Substitutions in a minibinder against a Streptomyces DUF4365 protein

The target is a DUF4365 domain-containing protein from Streptomyces. Its site consists mainly of strands and loops, with hydrophobic side chains lying near arginines.

Target sequence: MIHDSAGDDFLLTGLPMSASLEEISRHRLGMVVTGAKFHLCNPTLDYDAIDTIIASSQEYEEWYAPSIKVQLKCSASRNVTRLLRNGTISFSLDRASYTKLSNPKRHTPTLLVVLLLPEASDPAEYVQQTEDGLTSPGPLLFSDPSGWRPLPPGQMSGTVSLRPMDLLSPARLQDLMKTFGDGGDW

Starting 65-residue binder: DDEEITNIPQFEIDDDDNIFGLFPAFDEDDNLYAYAYTRGSSEPTKYRAEEIADNRYRLVPIEED

A model of the two together, with the target as the first chain:
Amino acid sequence: MIHDSAGDDFLLTGLPMSASLEEISRHRLGMVVTGAKFHLCNPTLDYDAIDTIIASSQEYEEWYAPSIKVQLKCSASRNVTRLLRNGTISFSLDRASYTKLSNPKRHTPTLLVVLLLPEASDPAEYVQQTEDGLTSPGPLLFSDPSGWRPLPPGQMSGTVSLRPMDLLSPARLQDLMKTFGDGGDW
Amino acid sequence: DDEEITNIPQFEIDDDDNIFGLFPAFDEDDNLYAYAYTRGSSEPTKYRAEEIADNRYRLVPIEED
Repeated sequence: MIHDSAGDDFLLTGLPMSASLEEISRHRLGMVVTGAKFHLCNPTLDYDAIDTIIASSQEYEEWYAPSIKVQLKCSASRNVTRLLRNGTISFSLDRASYTKLSNPKRHTPTLLVVLLLPEASDPAEYVQQTEDGLTSPGPLLFSDPSGWRPLPPGQMSGTVSLRPMDLLSPARLQDLMKTFGDGGDW
Repeated sequence: DDEEITNIPQFEIDDDDNIFGLFPAFDEDDNLYAYAYTRGSSEPTKYRAEEIADNRYRLVPIEED
């Protein structure tokens, strides 16, 4: 239980902002996954830095019903995400997650997925419902940890380079799943 | 280039372009580009940026010659 003072009434006003962002990111991923005709599975015992699993029910050339493990992050903070001149976004990831996701002994395909949000004071700013439909700002980007550099000893966080072109759209997710399902690498 | 952008370029977007997100990028000659996300596309589109005022830009399609 956490305290509150003049802004601390979250029990009376609903979810705190951080929890709202986590839920929004989960739903954003779920919409993309559903649009790709895949589904999400919630792991029961997943402590290897995996929040959810994207599962296909299709048979591919190498695998039947392959899946992709996902760590899902959401950031509205410029302290965690920094825009670089070369067009990439620098995202800071804690050491525990970085080392677990990038472990070369992983045998299943794994992605880091990050929802980059603008700063806001109210989670309603992230969900705009109009007569034309529902919109939610910010791209859902992905990174393949197999290409990450080893984290130097003693460093408490790792830098992940996100590219705007690595947008996790339904079509892109279908391509990723097919590449793995057919026995290829990303 | 791994240098952080400290003065983030401002882009003017025409509502008819259906653009809902932009990321600036500079090439090795310091020319400004942008990756734009459009409704209905699975990949961003790369544009050149043309300065129209101090730190304000419009998007210019990249033409194939």

The binder's N-terminal loop initially makes backbone hydrogen bonds with target L83 and R85, while aromatic residues on its strands cover the surface around target P139 and P164. All structures and outcomes here are model predictions, untested by experiment. Each candidate carries binder substitutions made in the current lead, initially the starting design.

1. I to F at position 5, with Y to G at position 37, ranks far worse. Binder I5 lay against target L83, L84 and R85, and Y37 against target P139, P164 and L167. No reliable pose remains; crowding by phenylalanine or loss of the tyrosine ring could be responsible.

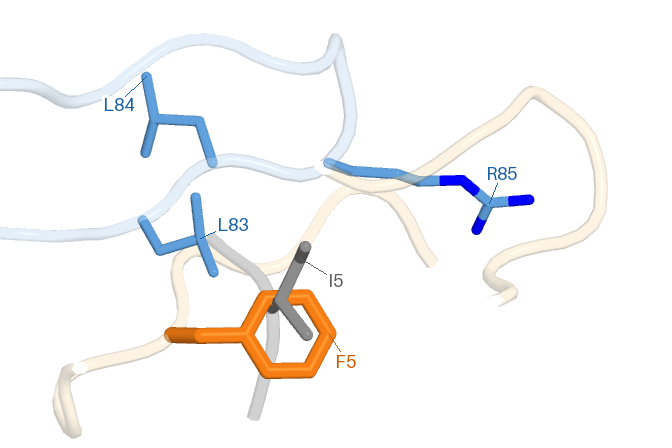
I to F at position 5 near target L83, L84 and R85, with the old side chain gray, the new orange and target residues blue. Here and below, any dashes link polar atoms that lie close in one sampled model; the text goes by what most predictions agree on, which may be fewer bonds.

2. D to W at position 2 and E to L at position 4 lower predicted affinity. Binder D2 only grazed target L84 and N86, but E4 formed a salt bridge with target R82, which leucine cannot do. The pose is uncertain, and either substitution could contribute.

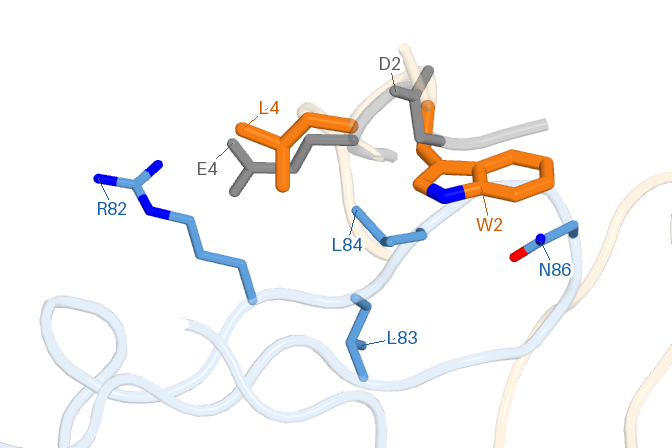
D to W at position 2 and E to L at position 4, near target R82, L84 and N86.

3. D to Y at position 2 plus Y to I at position 37 ranks about the same. Binder Y2 stays marginal. Binder I37 retains target P139 but loses L167 and P164, including a hydrogen bond; a new contact between binder P44 and target P164 may compensate.

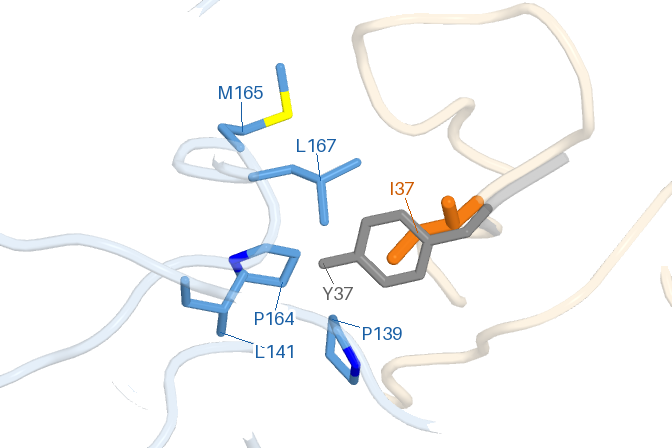
Y to I at position 37, near target P139, P164 and L167.

4. I to P at position 8 leaves predicted affinity essentially unchanged. Isoleucine only brushed target L83, so proline's lack of a lasting contact seems to cost little.

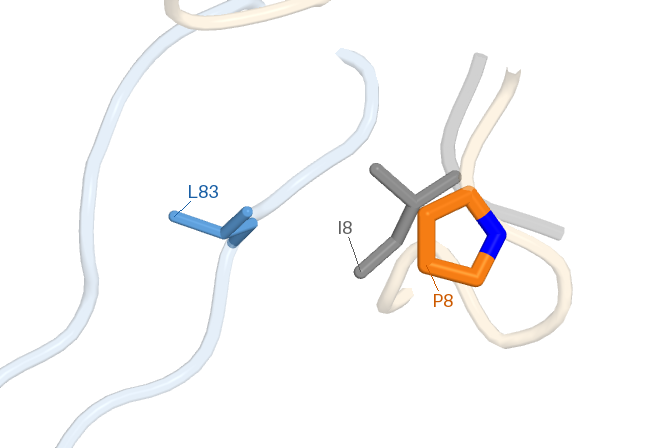
I to P at position 8, beside target L83.

5. I to E at position 5 gives a large predicted loss. The model can no longer place the binder confidently. Isoleucine nestled against target L83, L84 and R85, and a carboxylate is probably costly to bury beside the leucines.

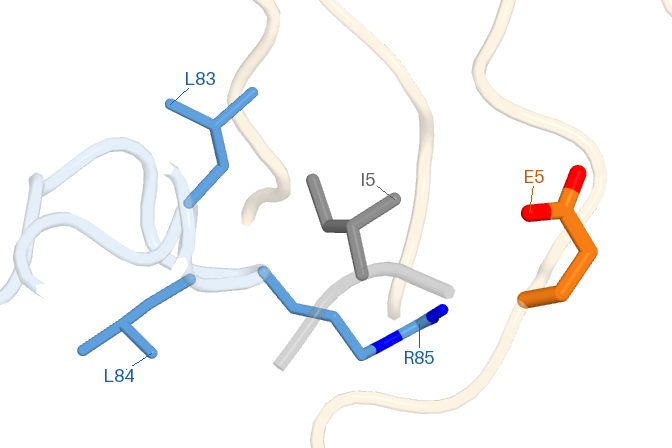
I to E at position 5, overlaid on the earlier pose beside target L83, L84 and R85.

6. With Y to F at position 37 and G to N at position 40, the ranking barely moves. Phenylalanine still covers target P139, P164 and L167, suggesting that tyrosine's hydrogen bond to the P164 backbone is dispensable. Neither residue at binder position 40 engages the target steadily.

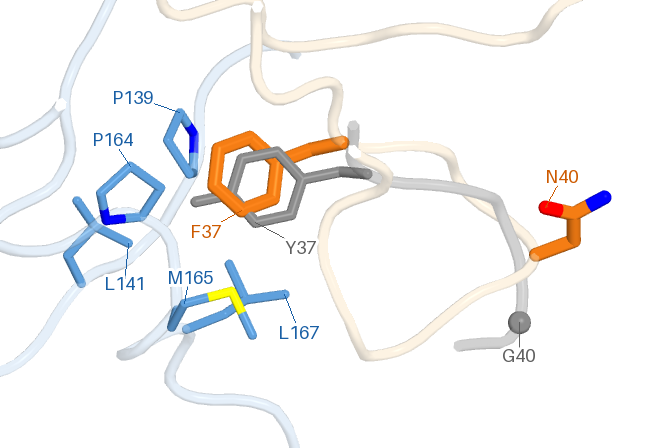
Y to F at position 37 and G to N at position 40, with target P139, P164 and L167.

7. Y to V at position 35 and R to Q at position 39 are predicted to be neutral together. The smaller valine still reaches target P164 and M165, and glutamine gives up only a faint contact with target T135. Binder P24 replaces F23 against target L83.

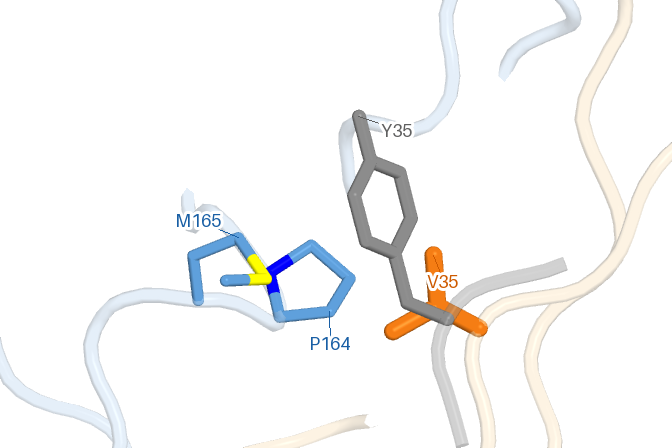
Y to V at position 35, near target P164 and M165.

8. D to F at position 2, I to F at position 5 and R to Y at position 39 make binding far less likely, by the model. No dependable pose emerges. Of the replaced residues, only I5 made substantial contact, which suggests, alongside candidate 1, that phenylalanine fits poorly there.

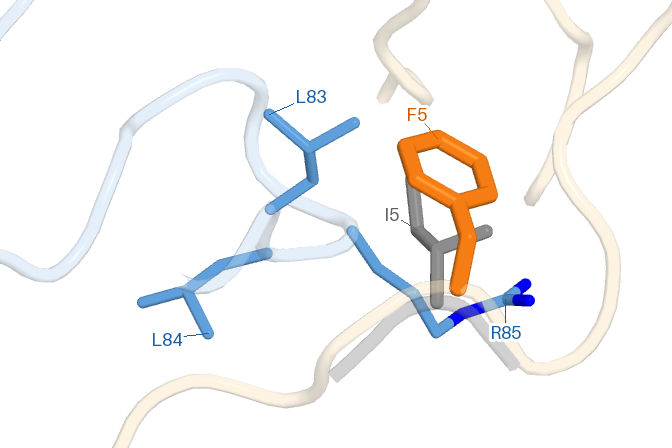
I to F at position 5, overlaid on the earlier pose beside target L83, L84 and R85.

9. Combining F to K at position 26 with S to N at position 42 is expected to hurt. Binder F26 rested on target R85 and paired with its backbone, whereas S42 merely skimmed target L167, S169 and A171. Lysine may repel the arginine, though the unsettled pose leaves this open.

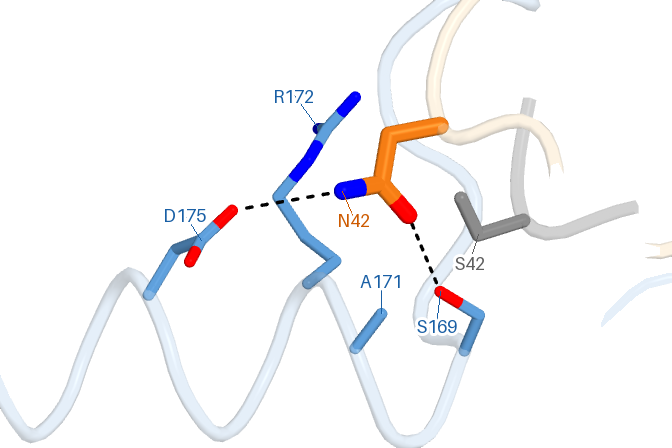
S to N at position 42, near target S169 and A171.

10. D to N at position 2 with S to D at position 42 ranks better and becomes the current lead. Unlike the marginal aspartate, binder N2 settles against target L84 and N86, hydrogen bonding to the latter's backbone and side chain, plausibly because an amide can donate as well as accept. Binder D42 meets target S169, I8 reaches target R78 and F20 pairs with the target G138 backbone, although F23 leaves target P164. Neither substitution can be credited alone.

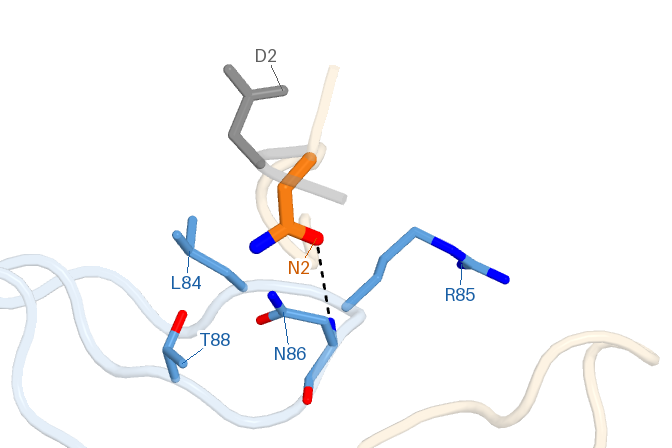
D to N at position 2, near target L84, N86 and T88.

11. Predicted affinity is far lower with E to H at position 4 and F to D at position 20. Binder E4 touched target R82, and F20 lay across target P137, G138 and P139. No clear pose survives; a charge may suit those prolines poorly, but histidine could also contribute.

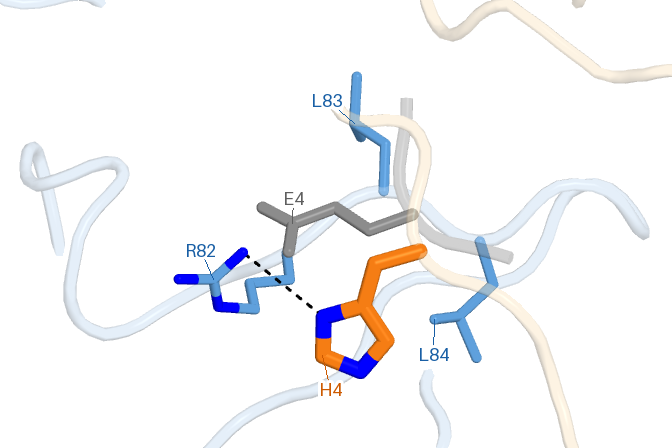
E to H at position 4, near target R82, L83 and L84.

12. N to S at position 2, I to E at position 8 and D to L at position 42 bring a predicted loss. Binder S2 keeps target L84 and N86 but loses the bond to N86's side chain. Binder E8 trades packing for a salt bridge with target R78, and position 42 moves from target S169 to A171. The pose shifts and binder F20 loses target G138, perhaps outweighing the new contacts.

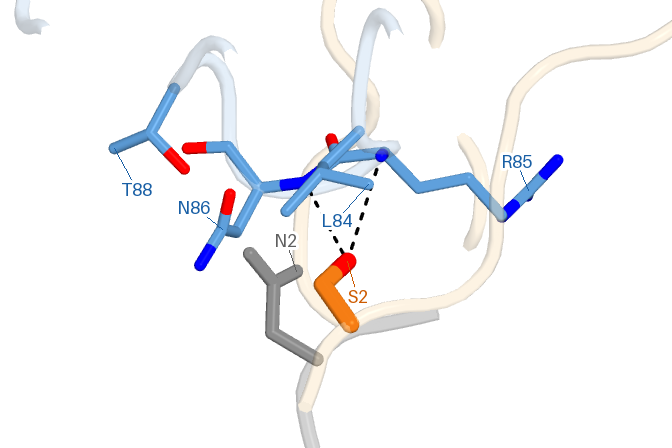
N to S at position 2, near target L84, R85 and N86.

13. R to Y at position 39 raises predicted affinity and is carried forward. Both side chains contact target T135, but the rigid, uncharged ring may sit there more favorably. Binder Y37 also gains target L141.

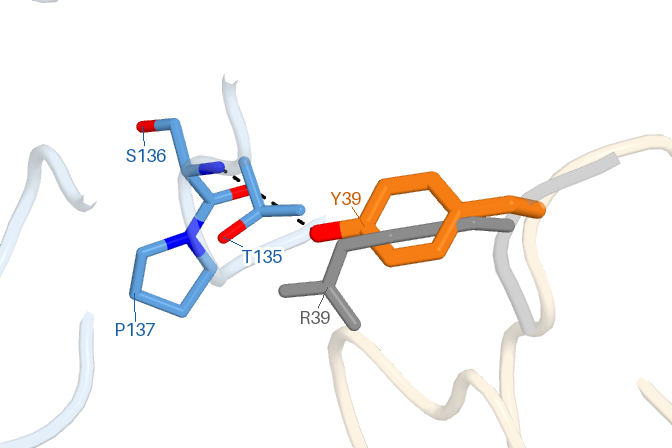
R to Y at position 39, near target T135, S136 and P137.

14. I to P at position 8 and F to Y at position 20 yield a predicted gain, and both are kept. Proline gives up target R78 and L83, while tyrosine preserves phenylalanine's contacts with target P137, G138 and P139. These contacts do not explain the gain.

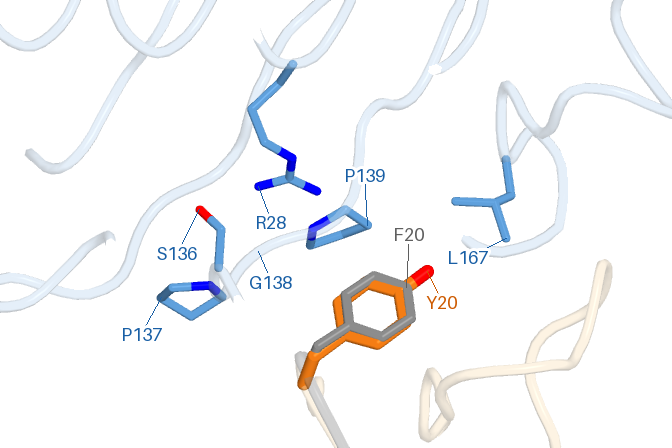
F to Y at position 20, near target P137, G138 and P139.

15. E to Q at position 4 with Y to I at position 35 ranks about level with the current lead. Glutamine touches target R82 without the salt bridge, and isoleucine keeps target P164 but not M165. Binder I5 also loses packing against target L83, apparently at little cost.

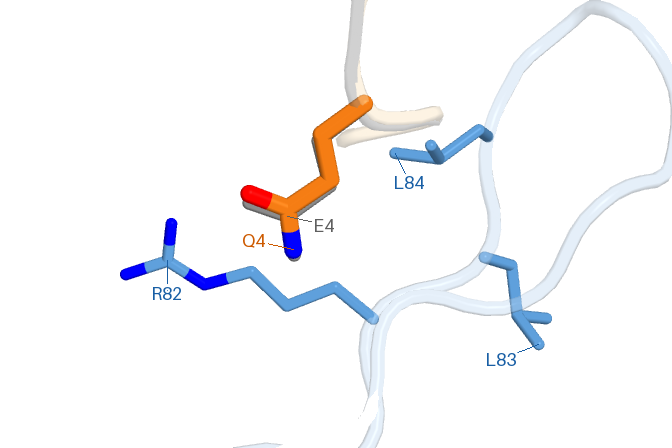
E to Q at position 4, near target R82, L83 and L84.

16. Q to K at position 10, I to Y at position 13 and F to I at position 23 are together expected to help, and all enter the current lead. Binder positions 10 and 13 lack stable contacts before and after. Position 23 keeps target I89 and exchanges L83, L116 and P139 for G87 and P164. A branched side chain may fit better, though its effect is not isolated.

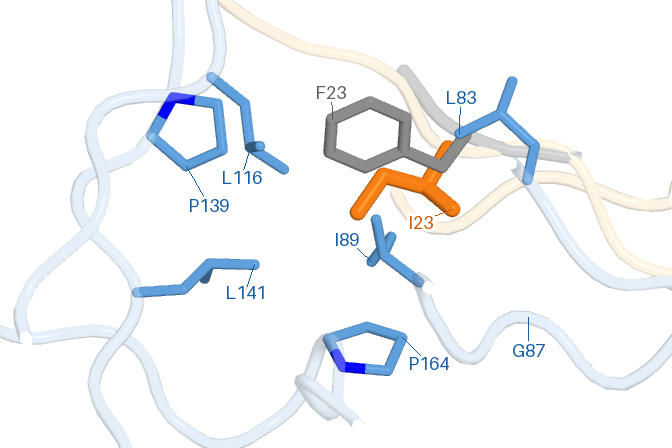
F to I at position 23, near target G87, I89 and P164.

17. E to D at position 4 and Y to N at position 39 make little predicted difference and are not retained. Aspartate forms a salt bridge with target R82, which E4 only touches in the current lead. This may offset asparagine's weaker contact with target T135.

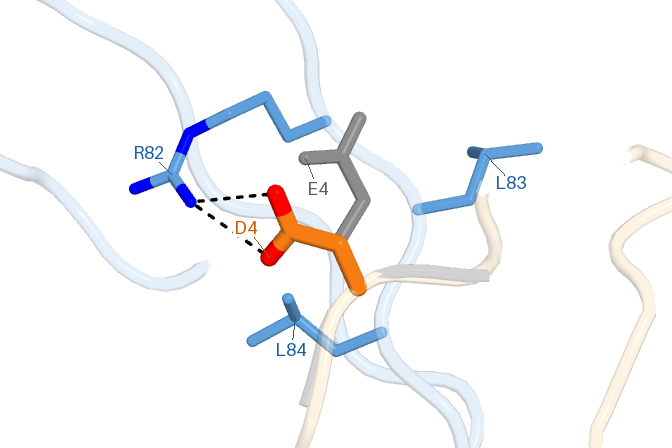
E to D at position 4, near target R82, L83 and L84.

Candidate 16 is the best overall, ranking far better than the start with a confidently predicted interface. It carries the substituted residues N2, P8, K10, Y13, Y20, I23, Y39 and D42.

Final sequence: DNEEITNPPKFEYDDDDNIYGLIPAFDEDDNLYAYAYTYGSDEPTKYRAEEIADNRYRLVPIEED

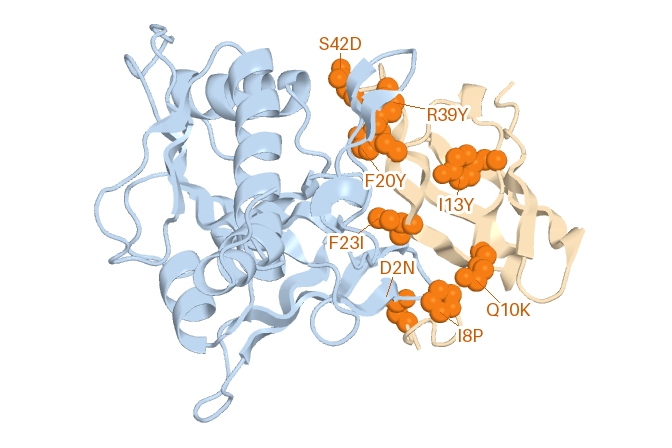
The final complex, with the target pale blue, the binder pale orange and side chains that differ from the start as orange spheres.

The predictions favor a binder whose backbone pairs with target L83 and R85 through positions 3, 5 and 26, and with target G138 through position 20. Around the first segment, they favor isoleucine at 5 against the leucines, asparagine at 2 for hydrogen bonds around target N86, and retention of binder F26 and the salt-bridging D30 beside target R85. Elsewhere, the preferred combination has tyrosine at 20 over target G138, isoleucine at 23 against target I89, tyrosine at 39 on target T135 and aspartate at 42 by target S169. Of the adopted substitutions, only Y39 shows a predicted gain in isolation.

Binder positions 35 and 37, near target P164, appear to tolerate smaller hydrophobic residues, and position 4 accepts glutamate, aspartate or glutamine. The predictions most clearly disfavor glutamate at 5, and probably phenylalanine there too. Tryptophan at 2, leucine or histidine at 4, aspartate at 20 and lysine at 26 are also suspect, although each appears only alongside another substitution.